# Side-chain replacements in a minibinder against a bactofilin

The target was a bactofilin family protein from Flavobacteriaceae.

Target sequence: MEPTSALNNLITKNTKIKGDISSESDIRIDGEVEGSILTTAKIVIGKSGKVTGKIQCENADFEGTFNGELKVNQVLSLKSSAVIEGDVVVGKLAVEPGASFNASCTMGGAAVKSLKDDQKGRSEKSA

Starting minibinder: SAFRRFLRRIIRELKSSGGKFLRIRRKSESSLFNLMVLERDSNGDLLLYVEHRNREYVFRIPQ

A model of the two together, with the target as the first chain:
């Protein structure tokens, strides 16, 4: 009912999926997925998570392993235990020390938007 | 040095590919920086930020 920052879809460490996952919610992967994962939201691959195939999402945080084709419309953040192989298309890439990146990387999925485009939030503080 | 060689290779490949190619080798390169951020600004240019030890490096790569 309420959207939250908590992950709405969790693939636990003891779970293996072969197939395709489509969602409009955040997905956390601590298990194994072979196939495709498509969401309009965020994907988190935990340290125990392993995905092979194709991922498309808005934002991603990886601590685990990915091999295949990855498209992240906005920000991909790689933590120190991350292992990425294959081909990546991303708007912004942030890499912490220790992360393994053995993939081609194309910058240009989506333009990075200025936060100063908040004209709609014009405050009107008048005394 | 390994850091300079790494940085020069990254920038050269980004320039020659129009921002479509980047590779960071796991053991030889991934520990050469404290943080790396790559993004495309509103004009389409690439901004590469690298923090190495106590120094910050920022490069604008025109497209």
């Amino acid at each position: 009912m309420e959207p939250t920052s908590a992950l709405n879809n969790l693939i636990t460490k003891n779970t293996k999926i072969k197939g395709d996952i489509s969602s409009e919610s955040d997905i956390r992967i601590d298990g194994e997925v072979e196939g495709s994962i498509l969401t309009t939201a965020k994907i988190v691959i935990g340290k125990s998570g392993k995905v092979t195939g194709k991922i498309q999402c808005e934002n991603a945080d990886f601590e685990g392993t990915f091999n295949g084709e990855l498209k992240v419309n906005q920000v991909l953040s790689l933590k120190s235990s991350a292992v990425i192989e294959g081909d990546v298309v991303v708007g912004k890439l942030a890499v912490e020390p220790g992360a393994s990146f053995n993939a081609s990387c194309t910058m240009g999925g989506a333009a990075v938007k200025s936060l100063k485009d908040d004209q709609k939030g014009r405050s009107e503080k008048s005394a | 040095s390994a850091f300079r060689r790494f940085l020069r290779r990254i920038i050269r490949e980004l320039k020659s590919s129009g921002g479509k190619f980047l590779r960071i080798r796991r053991k030889s390169e991934s520990s050469l920086f404290n943080l790396m951020v790559l993004e495309r600004d509103s004009n389409g240019d690439l901004l590469l930020y690298v923090e190495h030890r106590n120094r910050e490096y920022v490069f604008r790569i025109p497209q």

Every structure and every effect on binding described here was computed, and none was measured.

## 1. Leu38Glu

Our first variant, Leu38Glu, ranked far lower than the starting design. Leu38, in the binder's first strand, had shared a backbone hydrogen bond with target Leu93 and rested against target Met107. With glutamate, no reliable complex emerged, probably because a charge is costly to bury beside methionine.

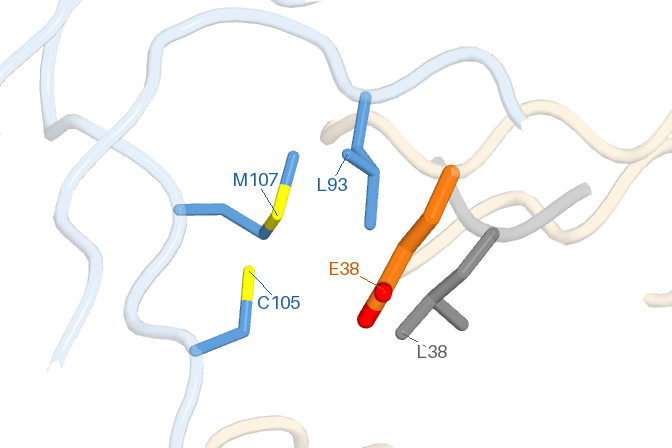
Leu38Glu near target Leu93, Cys105 and Met107, with the old side chain gray, the new one orange and target residues blue. Dashes in these pictures mark polar contacts in a single prediction; the text follows the consensus of the predictions, so the two can differ.

## 2. Lys20Arg

Lys20Arg left predicted affinity essentially unchanged. In this binder loop, lysine had leaned on target Thr106 and hydrogen-bonded to it through its own backbone. Arginine instead made a backbone bond with target Cys105. The exchange apparently evened out, and we kept lysine.

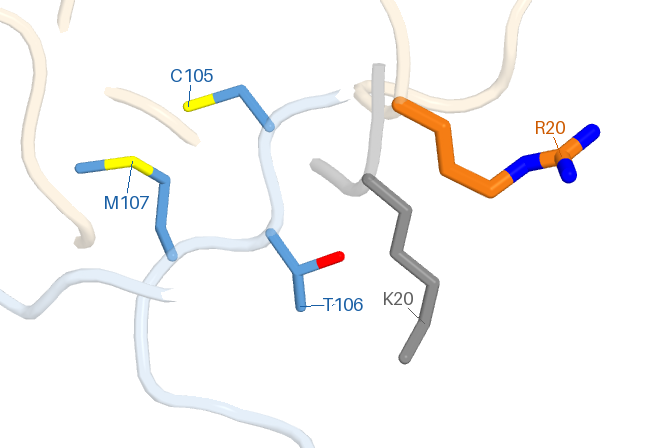
Lys20Arg beside target Cys105, Thr106 and Met107.

## 3. Lys27Pro

With Lys27Pro, the modelled interaction got much stronger. Lysine, in the binder's second helix, had made no lasting contact, whereas proline settled against target Gly98. Binder Ser30 gained contact with target Pro97, although binder Arg26 loosened from target Ser100. A compact, rigid ring may suit this exposed target loop while steadying the start of the helix. This variant became the baseline.

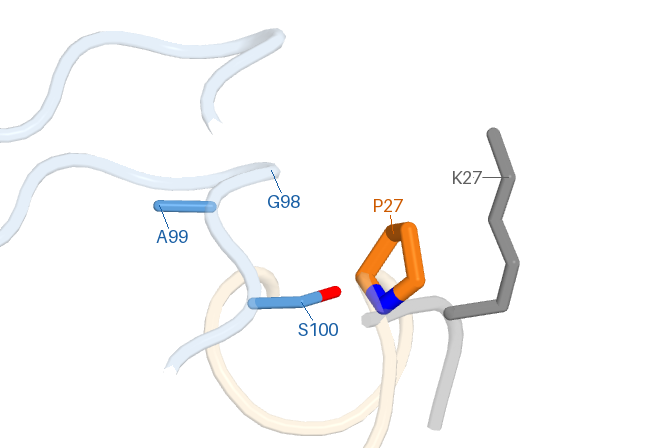
Lys27Pro near target Gly98, Ala99 and Ser100, with the old binder superposed on the new pose.

## 4. Ser31Val

Ser31Val was predicted to weaken binding sharply. Serine, in the same helix, had only grazed target Pro97 and Gly98, yet valine left the binder without a dependable placement. Its branched side chain may have crowded the target loop or disturbed the helix.

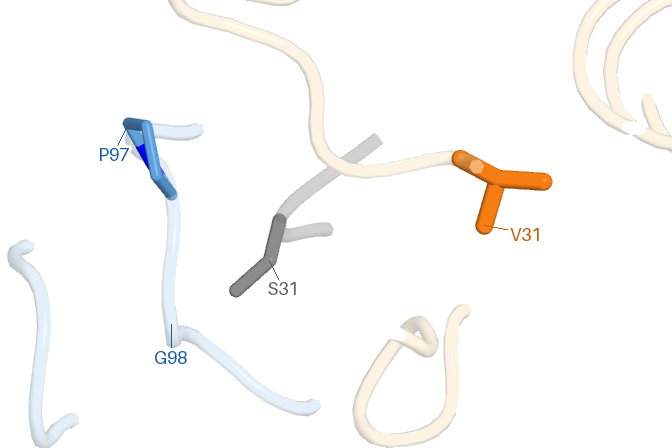
Ser31Val near target Pro97 and Gly98, with the variant superposed on the earlier pose.

## 5. Arg25Asn

Arg25Asn underperformed by a wide margin in silico. The binder's loop arginine had brushed target Ser100 and Asn102, and asparagine made similarly faint contacts. However, the pose shifted. Binder Phe21 gained contact with target Ser104, while binder Pro27 and Met36 lost their side-chain contacts with target Gly98 and Val95, respectively. Arginine may have helped maintain the alignment.

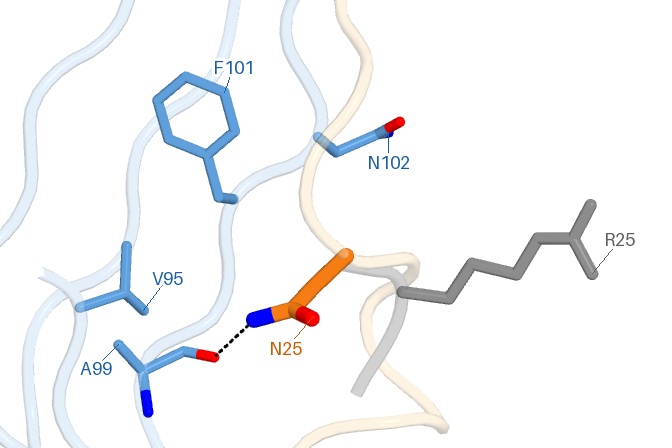
Arg25Asn with target Val95, Ala99, Phe101 and Asn102.

## 6. Arg25Gln

At the same position, Arg25Gln ranked lower than the baseline. Glutamine only skimmed target Phe101 and Asn102, with no other contact changes to explain the loss. Both neutral amides had now fallen short, suggesting that arginine's length or charge mattered.

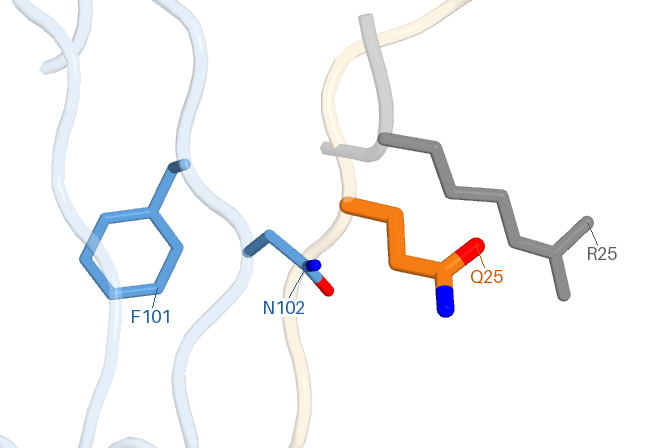
Arg25Gln beside target Phe101 and Asn102.

## 7. Ile24Met

Predicted affinity decreased with Ile24Met. The binder's loop isoleucine had touched target Val95 and formed a backbone hydrogen bond with target Phe101. Methionine kept both and added side-chain contact with Phe101, but binder Ser30 lost touch with target Pro97. This hydrophobic patch seemed to prefer isoleucine's compact, branched shape.

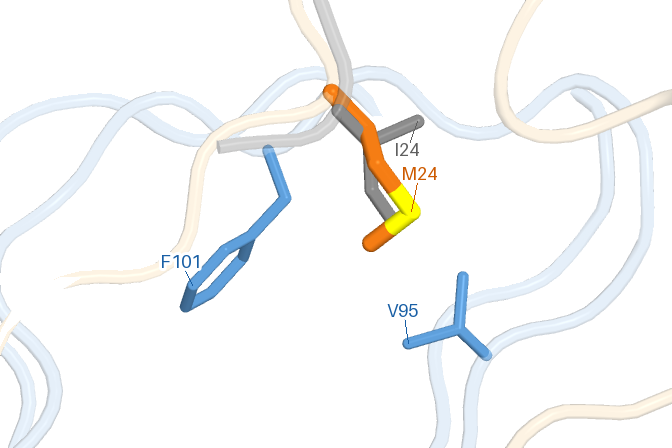
Ile24Met against target Val95 and Phe101, with the old binder superposed on the new pose.

## 8. Asn34Tyr

The Asn34Tyr variant underperformed the baseline in silico. From the binder's first strand, both asparagine and tyrosine only glanced off target Glu96 and Pro97. The aromatic ring found no firm contact, and the reason for the decline remained unclear.

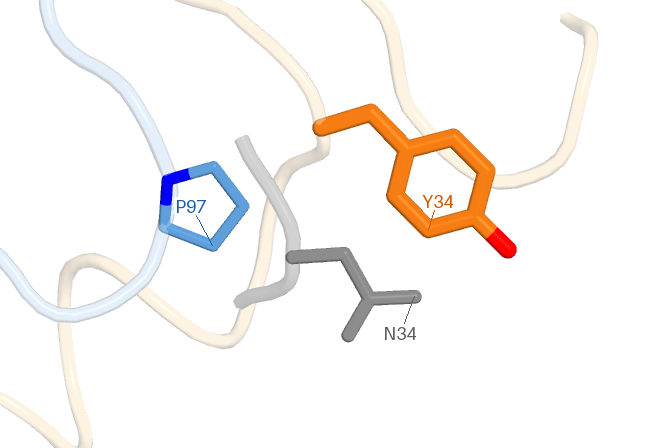
Asn34Tyr near target Pro97.

## 9. Asp41Arg

Asp41Arg made the modelled interaction weaker. This replacement reversed a charge further along the binder's first strand, where neither side chain held a steady contact with the target. The contacts therefore offered no explanation.

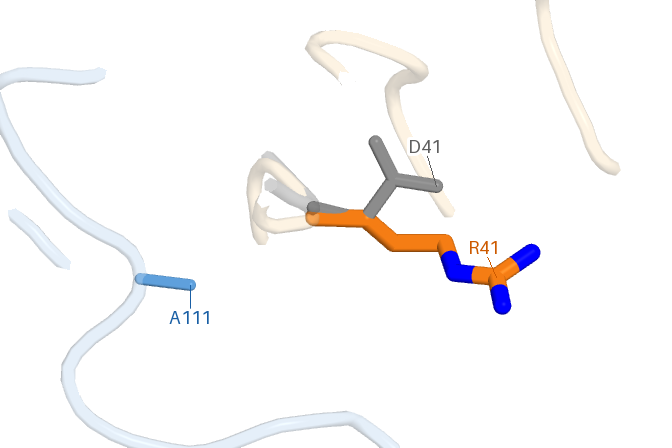
Asp41Arg and target Ala111, with the old binder superposed on the new pose.

## 10. Arg26Asn

Arg26Asn ranked about level with the baseline. Both residues sat in a binder loop, just within reach of target Ala99 and Ser100. Binder Met36 lost its side-chain contact with target Val95, at no evident cost. Arginine seemed dispensable here, but with nothing gained, it stayed.

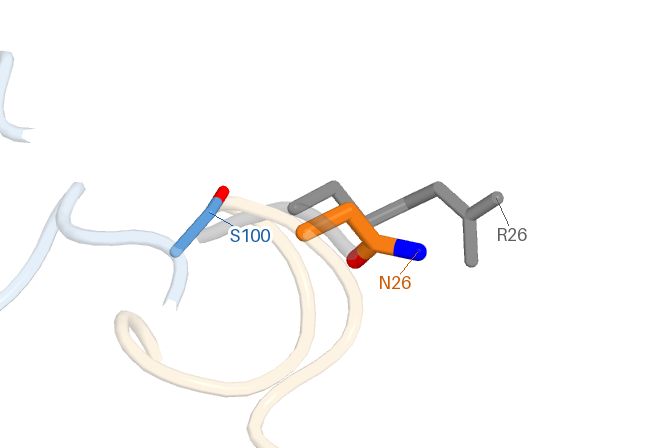
Arg26Asn beside target Ser100.

## 11. Ser42Asp

For Ser42Asp, predicted affinity hardly moved. Neither serine nor aspartate engaged the target consistently from this binder loop, which probably explained why the added charge was tolerated. The baseline kept serine.

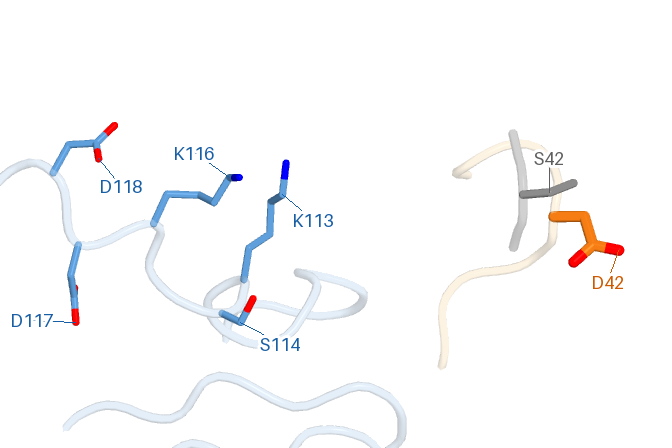
Ser42Asp with target Lys113, Ser114, Lys116, Asp117 and Asp118.

## 12. Asp41Leu

Back at position 41, Asp41Leu was predicted to weaken binding. Leucine, like aspartate, formed no persistent target contact. Since both a positive and a hydrophobic replacement had lost ground, aspartate may have acted indirectly, perhaps by supporting the adjoining turn in the binder.

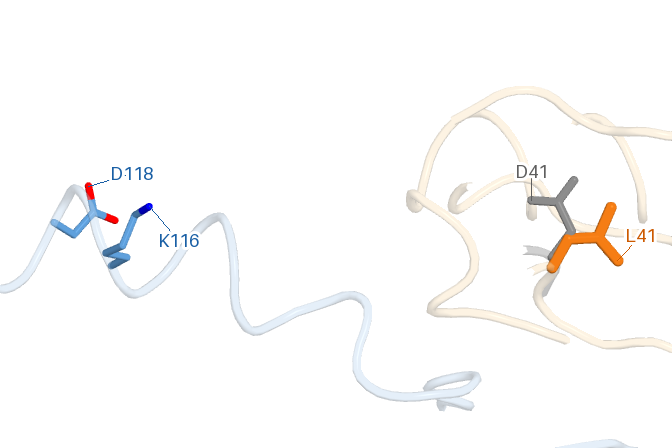
Asp41Leu with target Lys116 and Asp118.

## 13. Ser30Val

Ser30Val ranked far below the baseline. From the binder's second helix, serine had nestled against target Pro97 and Ala99 and hydrogen-bonded to the backbone of Gly98 and Ala99. The valine variant yielded no trustworthy pose. Valine is bulkier and has no hydroxyl, so it probably could neither fit this loop nor supply those bonds.

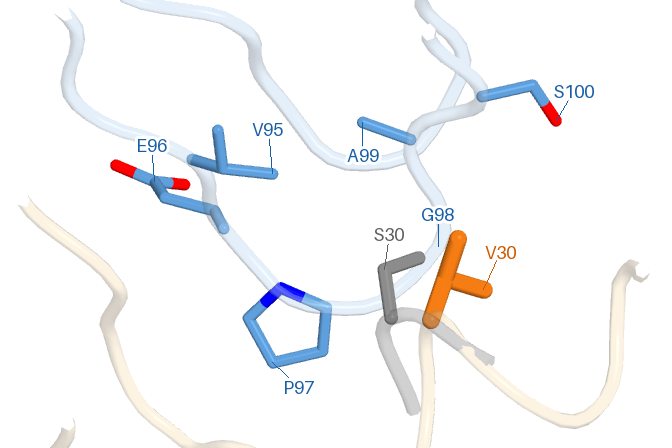
Ser30Val beside target Val95 through Ser100, with the variant superposed on the earlier pose.

## 14. Ile24His

Predicted affinity fell steeply with Ile24His. Isoleucine had covered target Val95 while making its backbone bond to target Phe101, but with histidine the binder could not be placed with confidence. A flat, polar ring was presumably a poor match for this oily surface.

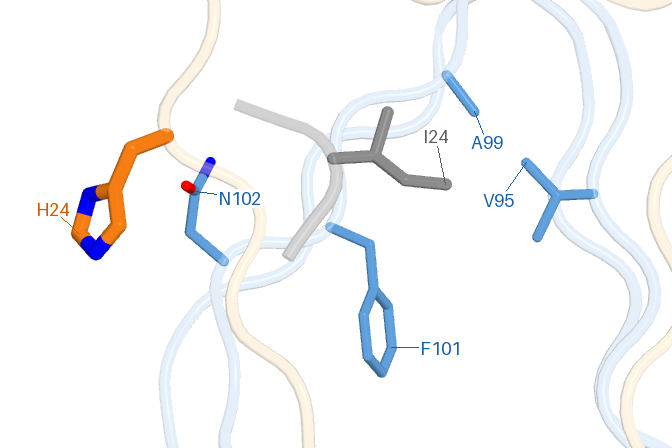
Ile24His near target Val95, Ala99, Phe101 and Asn102, with the variant superposed on the earlier pose.

## 15. Phe21Gly

Phe21Gly greatly outperformed the baseline in silico. The binder's loop phenylalanine had only brushed target Ala103, Ser104 and Cys105, and glycine made no steady contact itself. The gains appeared next door, where binder Gly19 formed a backbone hydrogen bond with target Cys105 and binder Arg23 bonded to the backbone of target Ala103. Less bulk and more flexibility probably let the loop lie better along the target strand. We carried this replacement forward alongside Pro27.

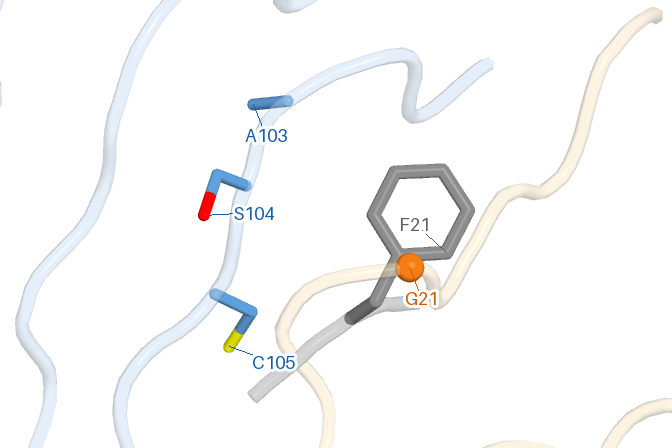
Phe21Gly beside target Ala103, Ser104 and Cys105.

## 16. Met36Thr

With Met36Thr, the modelled interaction got far weaker. Methionine, in the binder's first strand, had met target Val95 through both its side chain and a backbone hydrogen bond. Threonine gave no convincing complex, perhaps because it was too short and polar to cover the valine.

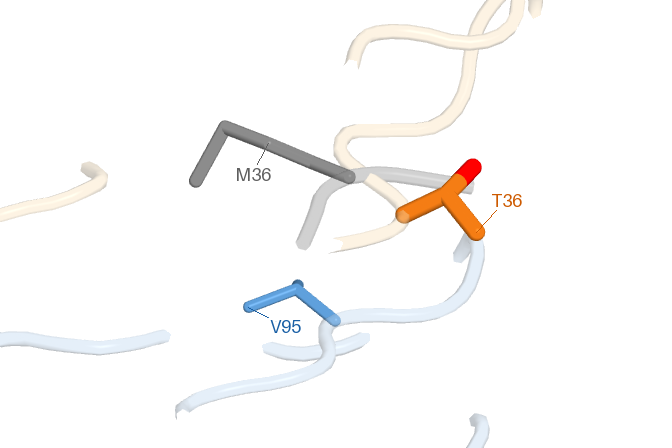
Met36Thr near target Val95, with the variant superposed on the earlier pose.

## 17. Ile24Tyr

Ile24Tyr was predicted to weaken binding greatly. Tyrosine preserved isoleucine's contacts with target Val95 and Phe101, including the backbone bond, but the pose moved. Binder Arg23 traded its hydrogen bond to target Ala103 for one to Asn102, binder Arg25 lost its backbone bond to Asn102, and binder Pro27 left target Gly98. New contacts from binder Arg25 and Ser30 evidently did not compensate. As with methionine and histidine, shape seemed to matter, and here the large ring probably displaced the loop.

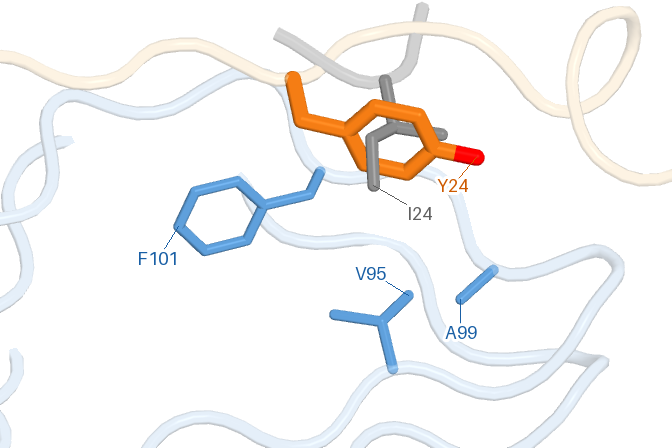
Ile24Tyr against target Val95, Ala99 and Phe101.

## What the predictions favored

The best design combined Lys27Pro and Phe21Gly. It ranked far higher than the starting binder and had a confidently predicted interface.

Final minibinder: SAFRRFLRRIIRELKSSGGKGLRIRRPSESSLFNLMVLERDSNGDLLLYVEHRNREYVFRIPQ

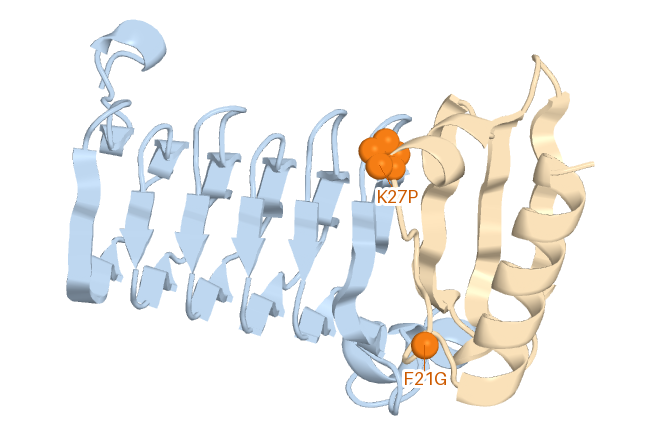
The final complex, with the target pale blue, the binder pale orange and the side chains that differ from the start shown as orange spheres.

The predictions favored backbone pairing along two target strands. On one, binder Met36 and Leu38 bonded to target Val95 and Leu93. On the other, binder Ile24 bonded to target Phe101, and binder Gly19 and Lys20 to target Cys105. Glycine at binder position 21 appeared to ease this pairing.

Side chains fared best when hydrophobic and well fitted: binder Ile24 against target Val95 and Phe101, Met36 against Val95, and Leu38 against Met107. Binder Leu22, Phe33 and Leu46 touched the same surface but went untested. The target's Pro97 to Ala99 loop favored compact partners, with proline at binder position 27 and serine at 30 and 31.

Binder positions 20, 26 and 42 tolerated the replacements tried, whereas Arg25, Asn34 and Asp41 were better retained despite little side-chain contact. Above all, the predictions argued against charged or short polar residues on the hydrophobic surface, rings at position 24, and valine at 30 or 31.